Target, a type II toxin-antitoxin system PemK/MazF family toxin: MKKGDIVIVPFPFTDLSSQKRRPACVLLNTKIDVVLAFISTKLYYEPAFSIRLNPSDENGLKRESIIRIDKIVTLDSELVIGKLGEISSNEILELNNKMISCYRLKNYNP

Starting antibody Fv, numbered sequentially along each chain: VH: EVQLVESGPSLVKPSQTLSLTCSVTGDSITKYQWNWIRKFPGNKLEFMGYINALGNTLYKPSLKSRISITRDTSKNQYFLQLNSVTAEDTATYYCARSWGRGNFGLGIFLYWGQGTSVTVSS VL: DIQMTQTTSSLSASLGDGITISCRASQDIDKDLNWYQQKPDGTVKLLIYYTSRLNSGVPSRFSGSGSGTDYSLTISNLEQEDIATYFCQQDYSDIPTFGGGTKLEIK

Structure prediction before any mutation:
Amino acid sequence: MKKGDIVIVPFPFTDLSSQKRRPACVLLNTKIDVVLAFISTKLYYEPAFSIRLNPSDENGLKRESIIRIDKIVTLDSELVIGKLGEISSNEILELNNKMISCYRLKNYNP
Amino acid sequence: EVQLVESGPSLVKPSQTLSLTCSVTGDSITKYQWNWIRKFPGNKLEFMGYINALGNTLYKPSLKSRISITRDTSKNQYFLQLNSVTAEDTATYYCARSWGRGNFGLGIFLYWGQGTSVTVSS
Amino acid sequence: DIQMTQTTSSLSASLGDGITISCRASQDIDKDLNWYQQKPDGTVKLLIYYTSRLNSGVPSRFSGSGSGTDYSLTISNLEQEDIATYFCQQDYSDIPTFGGGTKLEIK
Repeated sequence: MKKGDIVIVPFPFTDLSSQKRRPACVLLNTKIDVVLAFISTKLYYEPAFSIRLNPSDENGLKRESIIRIDKIVTLDSELVIGKLGEISSNEILELNNKMISCYRLKNYNP
Repeated sequence: EVQLVESGPSLVKPSQTLSLTCSVTGDSITKYQWNWIRKFPGNKLEFMGYINALGNTLYKPSLKSRISITRDTSKNQYFLQLNSVTAEDTATYYCARSWGRGNFGLGIFLYWGQGTSVTVSS
Repeated sequence: DIQMTQTTSSLSASLGDGITISCRASQDIDKDLNWYQQKPDGTVKLLIYYTSRLNSGVPSRFSGSGSGTDYSLTISNLEQEDIATYFCQQDYSDIPTFGGGTKLEIK
């Protein structure tokens, strides 16, 4: 799993006994854990915290969705059910730019 | 462009094993889910099984005792073996690639081969 | 296993007409319903996924609708190239299943 992968996880994501599953976008893979941003089909939300995703063969989504970069969770990697697909290069760029702005990472002071 | 081409014998005797090859160009078989689907006389379509991007398989339960799906990643090919065939296995066989770049078993079939007709007869 | 039923096995219509093809599932499939077109030459194409979403390159005269157990494919302004057999298919369960097909002829 890598950043930009769209994966299926249980919901609530605390155990595999859940009957509900939802997509999420991988932000970071530590091999033990995975850091995920939620994907929602509720499209009306603050644009500064949202990356719009249209269904595509590349991303494996069936419904227009948004990545909620304000809704991040760390999950045991073993709870990931599988990979649907991946976001595009342009979507990665948008994700990066919005995370930099949203999390106040703009300051160029290395 | 993505292309799938089925190949194999057009005639197989009862009790023998049907062996088919799907040759894939334009996509890597390690990046997607790859399916076998057949169409019987009378237009009945049947999903038979898949091999996913990780090499894991899923088979329709009614076929599980007779079916094997494998792949050769170096040739970008995947294969169907169906053992102990009868006249009821007479069909056109299709290979198909699933929607989505991953290993999750999506049942949306985006690209299809042209199909290969197989008759099981003495 | 989820049974998919297309009660109409063949349809005949005139160029420029609209038609609707019905598909019924034996249980609620939560809009996990896809439509395929098979041309007389054997070529198969995905038309619609998730009930109503057109696949890339599919003309807008094709549309899909439905929910629960009842689904339909509508083709408006029929053209000669629409001569084909149309199949519905569910992907709600791990084992996809198909309807029996509806053959469309243009008279």

All structures and binding effects described here are computed, and none is measured.

## Candidate 1: Leu106 and Arg53

The heavy-chain L106Y + light-chain R53N variant may well bind more tightly than the starting design, our first baseline. In CDR-H3, Leu106 lies against target Gly60 and Leu84, whereas the larger tyrosine ring spans Leu61, Lys62 and Leu84. In CDR-L2, Asn53 keeps the hydrogen bond to the target Lys62 backbone but gives up arginine's packing against Pro55 and Arg63. Broader ring contact or less positive charge near Arg63 could help, but the effects are not separated. Both substitutions carry forward.

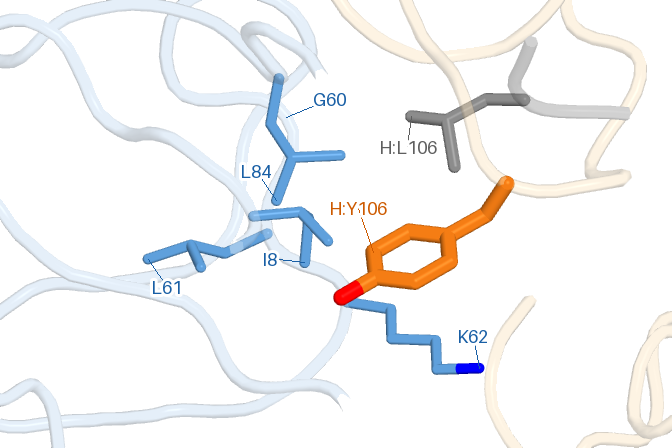
Heavy-chain L106Y near target Gly60, Leu61, Lys62 and Leu84, with the old side chain gray, the new one orange and target residues blue. These views use one predicted model apiece and draw its polar contacts as dashes; the text goes by what most predictions agree on, which may be fewer bonds.

## Candidate 2: Tyr50

Set against the baseline, light-chain Y50P is predicted to bind far more weakly. Tyr50 in CDR-L2 rests against target Lys62 and Arg63 and hydrogen-bonds to Arg63, while proline only grazes them. The likely cost is the ring and hydroxyl that suit these long, basic side chains, and proline may also strain the loop. Tyr50 stays.

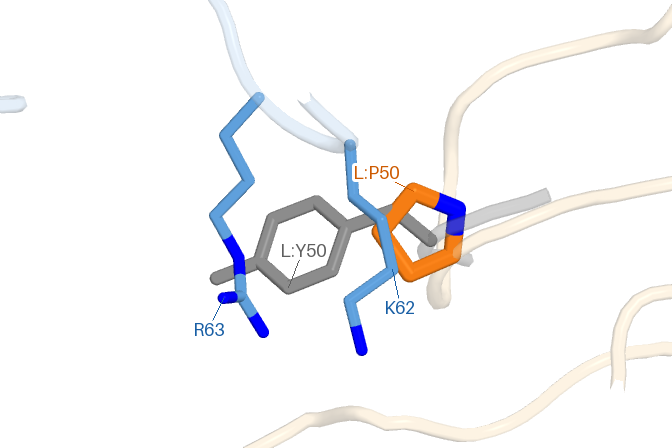
Light-chain Y50P beside target Lys62 and Arg63.

## Candidate 3: Trp99 and Leu110

The complex bearing heavy-chain W99R + L110I is likely looser than the baseline's. In CDR-H3, Trp99 covers target Ser56, Asp57 and Gly60 and hydrogen-bonds to the Leu61 backbone. Arginine bonds to the Ser56 and Leu61 backbones but packs only against Ser56. Ile110 touches target Asp57 as leucine does. Losing the broad indole surface is a plausible cause, though neither substitution is tested alone. Both are dropped.

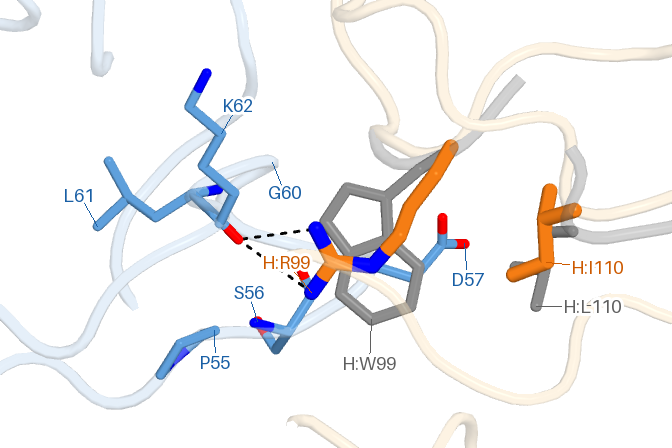
Heavy-chain W99R + L110I with the target loop that includes Ser56, Asp57, Gly60 and Leu61.

## Candidate 4: Gly102

For heavy-chain G102W, the computed call is much weaker binding than the baseline's. Gly102 in CDR-H3 makes a backbone-to-backbone hydrogen bond with target Leu84. The variant yields no reliable bound structure, so its contacts are unknown. Such a close approach to the target strand may leave no room for tryptophan. Glycine is retained.

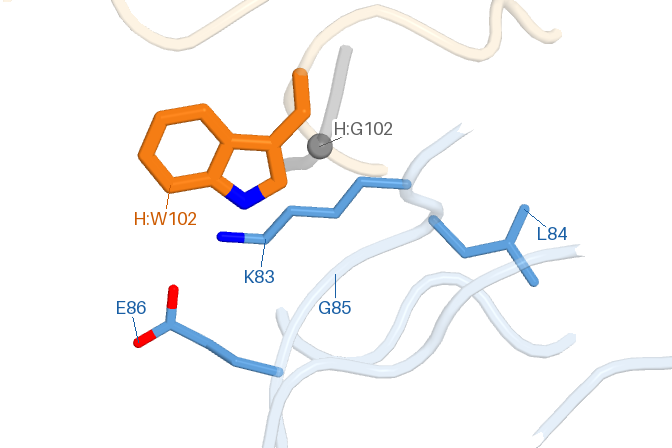
Heavy-chain G102W beside the target strand from Lys83 to Glu86.

## Candidate 5: Gly100

Following heavy-chain G100K, the complex shows severely impaired predicted binding. The backbone of Gly100 in CDR-H3 hydrogen-bonds to target Asp57. Lysine might seem a good partner for that acid, yet the variant cannot be placed on the target with confidence. The loop probably needs glycine's small size or backbone freedom here. The baseline stands.

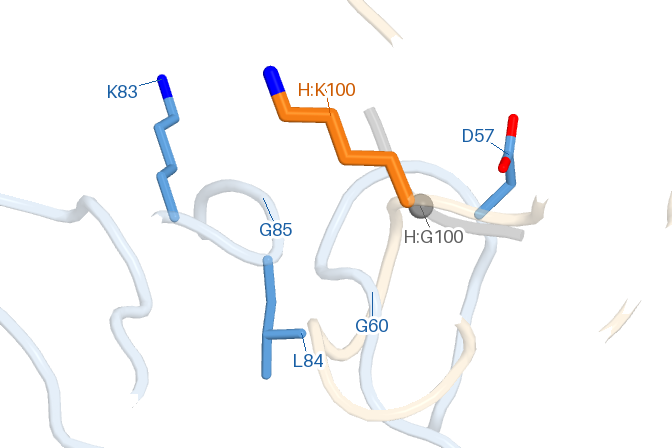
Heavy-chain G100K laid onto the baseline's pose, near target Asp57, Gly60 and Lys83 to Gly85.

## Candidate 6: Asn53

Taken alone, light-chain N53Y may well bind about as tightly as the baseline. Asparagine's hydrogen bond to the target Lys62 backbone gives way to one with the Glu64 backbone, and the ring lies against Pro55 and Arg63. Meanwhile, target Lys62 loses its contact with heavy-chain Ile108 and its salt bridge with light-chain Asp91. Gains and losses appear to cancel, and Asn53 stays.

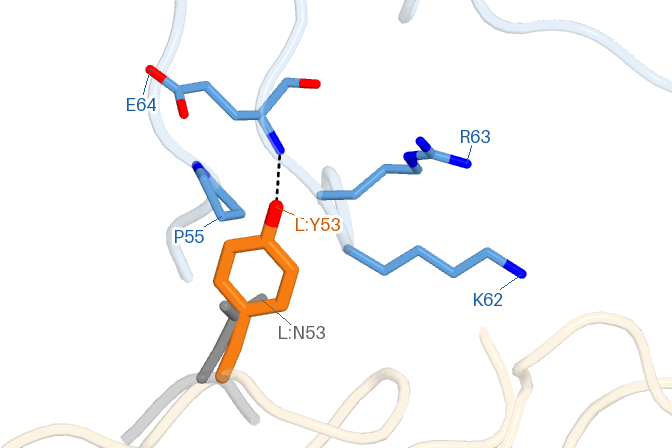
Light-chain N53Y near target Pro55, Lys62, Arg63 and Glu64.

## Candidate 7: Ser98

Compared with the baseline, heavy-chain S98T has superior predicted binding. Ser98 in CDR-H3 only brushes target Asp57, and threonine has no lasting target contact, so the contacts do not explain the gain. The branched side chain might steady the loop from within. Thr98 joins the baseline.

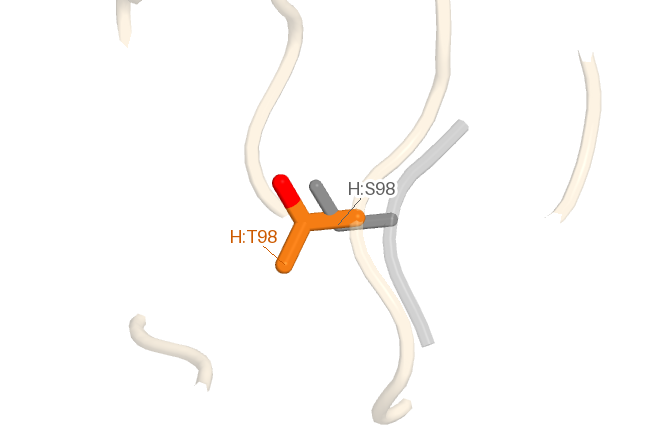
Heavy-chain S98T, with no target residue close enough to draw.

## Candidate 8: Ala53

With heavy-chain A53S, the complex is likely about as tight as the baseline's. Neither alanine nor serine at this CDR-H2 position contacts the target consistently, so the added hydroxyl presumably has nothing there to bond with. Alanine is kept.

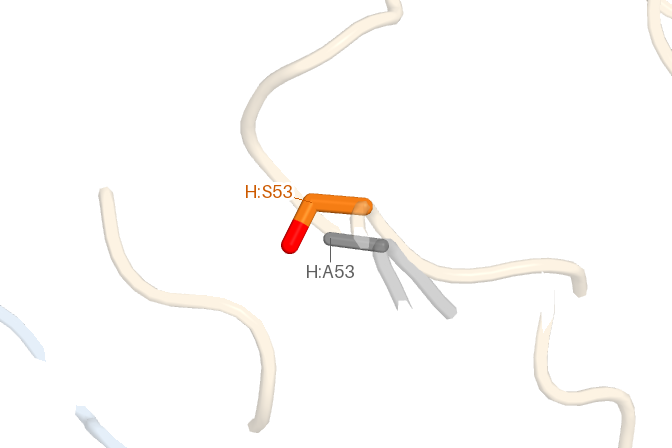
Heavy-chain A53S, with no target residue within drawing range.

## Candidate 9: Ile108

Heavy-chain I108M leaves computed binding essentially unchanged. Both residues at this CDR-H3 position lean on target Lys62, and either hydrophobic side chain seems adequate against the lysine's aliphatic stem. Heavy-chain Trp99 gains a hydrogen bond to the target Ser56 backbone without evident benefit. Ile108 remains.

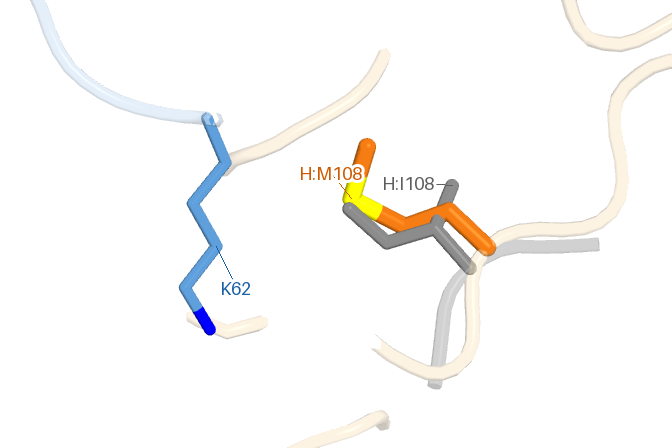
Heavy-chain I108M next to target Lys62.

## Candidate 10: Arg97 and Tyr50

After heavy-chain R97S + light-chain Y50M, modelled binding falls sharply. Serine in CDR-H3 cannot maintain Arg97's salt bridge with target Asp57. Methionine preserves Tyr50's packing against target Lys62 and Arg63 but lacks its hydrogen bond to Arg63. New salt bridges from light-chain Asp30 and Asp32 to Arg63 apparently fail to compensate. Either substitution could drive the decline, and neither is kept.

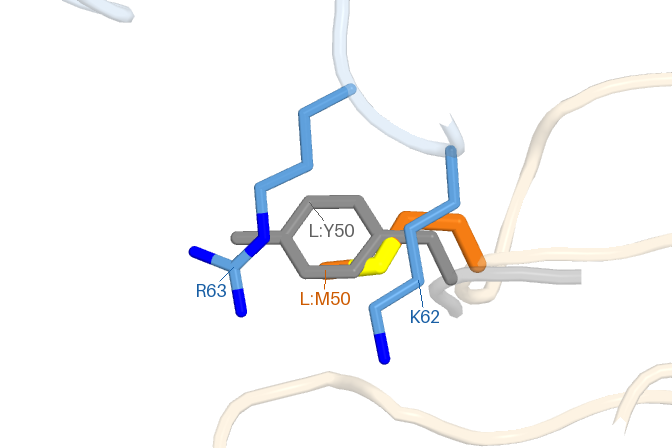
Light-chain Y50M beside target Lys62 and Arg63.

## Candidate 11: Asp32

On its own, light-chain D32N may well match the baseline in binding. Asp32 in CDR-L1 forms a salt bridge with target Lys62, and asparagine replaces it with a hydrogen bond. A neutral polar partner seems sufficient, perhaps because light-chain Asp91 still offers a negative charge. The baseline keeps Asp32.

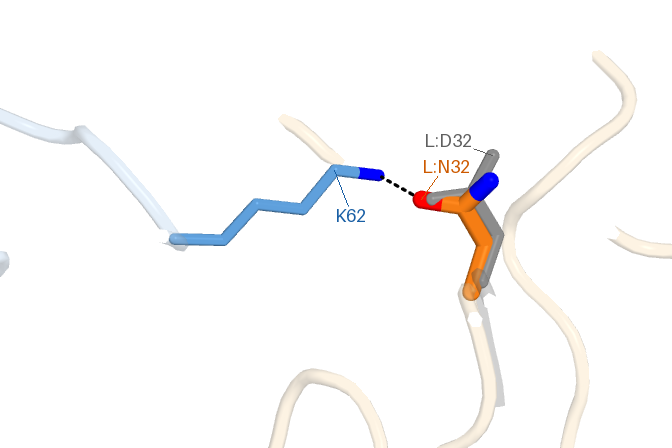
Light-chain D32N next to target Lys62.

## Candidate 12: Tyr32 and Asp91

Set against the baseline, heavy-chain Y32R + light-chain D91Y is predicted to bind better. Tyr32 in CDR-H1 has no persistent target contact, whereas arginine forms salt bridges with target Asp57 and Glu58 and hydrogen-bonds to the Asp57 backbone. In CDR-L3, Tyr91 trades aspartate's salt bridge with target Lys62 for packing against it.

Heavy-chain Trp99 and Gly100 also gain contacts along target Pro55 to Asp57, while heavy-chain Arg101 lets go of Asp57. A new positive charge at this acidic patch is an appealing explanation, but Tyr91 may contribute too. Both substitutions enter the baseline.

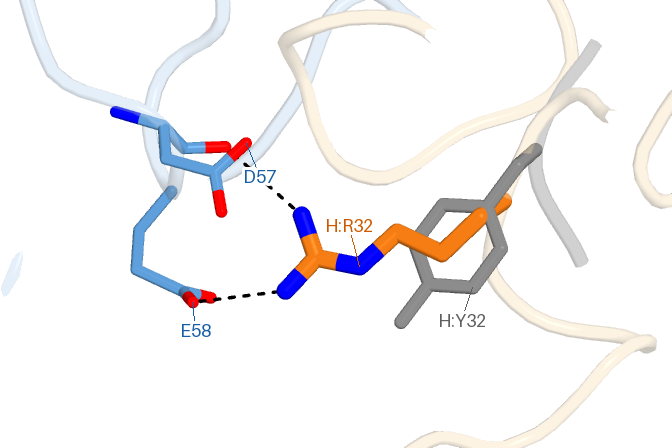
Heavy-chain Y32R near target Asp57 and Glu58.

## Candidate 13: Arg97 and Arg101

The complex carrying heavy-chain R97K + R101M, both in CDR-H3, is likely looser than the baseline's. Lys97 preserves the salt bridge with target Asp57. Met101 loses arginine's salt bridges with target Glu58 and Glu86, though it still touches Glu86, keeps the backbone hydrogen bond to Leu84 and adds one to Gly85. The cause could be lysine's different reach and geometry, or a hydrophobic side chain beside acidic residues. Both arginines stay.

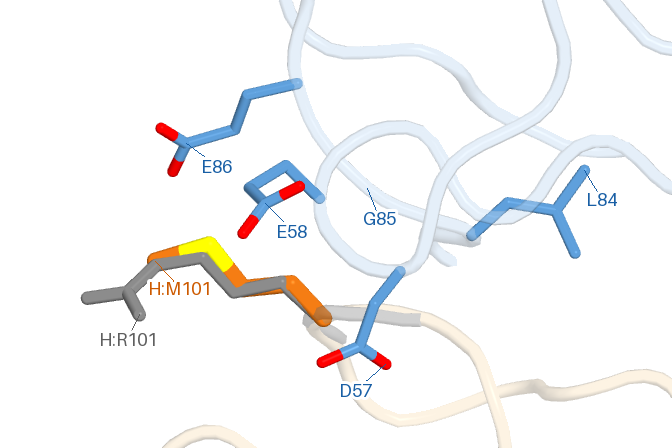
Heavy-chain R101M near target Asp57, Glu58 and Leu84 to Glu86.

## Candidate 14: Arg101 and Asn103

For heavy-chain R101G + N103T, the computed call is little change from the baseline. Gly101 gives up the salt bridges with target Glu58 and Glu86 but retains the backbone bond to Leu84. Heavy-chain Arg32 also loses its bridge to Glu58. Further along CDR-H3, Thr103 reproduces asparagine's hydrogen bonds to the target Lys83 backbone. This suggests that backbone pairing matters more here than Arg101's charge. The pair is not adopted.

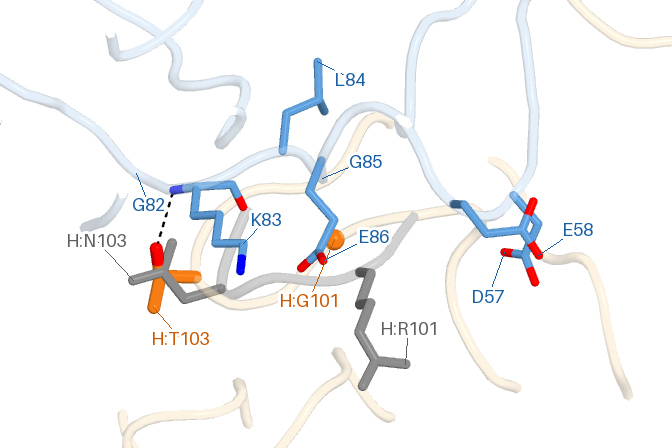
Heavy-chain R101G + N103T with target Asp57, Glu58 and the strand from Gly82 to Glu86.

## Candidate 15: Arg101 and Tyr49

Following heavy-chain R101A + light-chain Y49R, predicted binding stays about level with the baseline. Ala101 lacks arginine's salt bridges but touches target Glu58 and makes backbone hydrogen bonds with Asp57 and Leu84. In the light-chain framework, Tyr49 rests on target Pro55 and Lys62, while arginine only skims Pro55. Neither original side chain appears essential, although opposing effects could cancel. The baseline is unchanged.

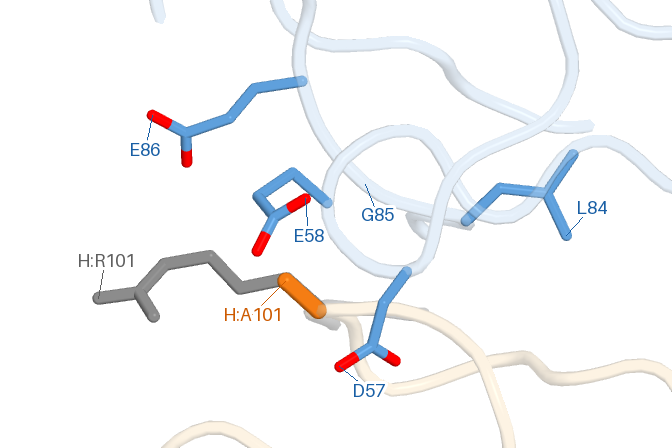
Heavy-chain R101A near target Asp57, Glu58 and Leu84 to Glu86.

## Final design

Candidate 12 is the best overall and is predicted to bind far better than the start, with a confidently modelled interface. It carries heavy-chain Y32R + S98T + L106Y and light-chain R53N + D91Y.

Final sequences: VH: EVQLVESGPSLVKPSQTLSLTCSVTGDSITKRQWNWIRKFPGNKLEFMGYINALGNTLYKPSLKSRISITRDTSKNQYFLQLNSVTAEDTATYYCARTWGRGNFGYGIFLYWGQGTSVTVSS VL: DIQMTQTTSSLSASLGDGITISCRASQDIDKDLNWYQQKPDGTVKLLIYYTSNLNSGVPSRFSGSGSGTDYSLTISNLEQEDIATYFCQQYYSDIPTFGGGTKLEIK

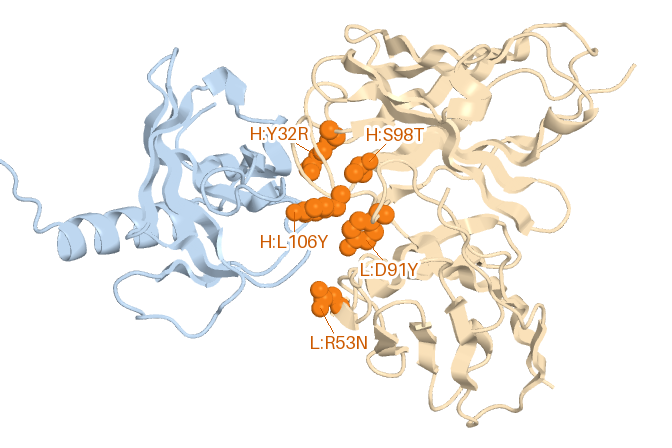
The final complex, with the target pale blue, the binder pale orange and side chains that differ from the start as orange spheres.

## What the predictions favor

At target Asp57 and Glu58, the predictions favor positive partners, supplied by heavy-chain Arg32 and Arg97. Both candidates that replace Arg97 fare worse, though each carries another substitution. Heavy-chain Trp99 covers the adjoining loop with a broad aromatic face, and threonine is preferred over serine at heavy-chain position 98.

Along target Lys83 and Leu84, they favor a CDR-H3 backbone that can approach closely and hydrogen-bond, with glycine at positions 100 and 102. Position 101 tolerates glycine or alanine in the combinations tried, and position 103 accepts a small polar residue. Heavy-chain Phe104, never varied, lies against target Ile8, Ile81, Gly82 and Leu84.

Around target Lys62 and Arg63, the favored design places tyrosines at heavy-chain 106 and light-chain 50 and 91, with an acidic or neutral polar partner at light-chain 32. Light-chain 53 accepts asparagine or tyrosine.

The predictions argue most strongly against large side chains at the two CDR-H3 glycines and proline at light-chain 50, and they also counsel caution in replacing heavy-chain Arg97 or Trp99.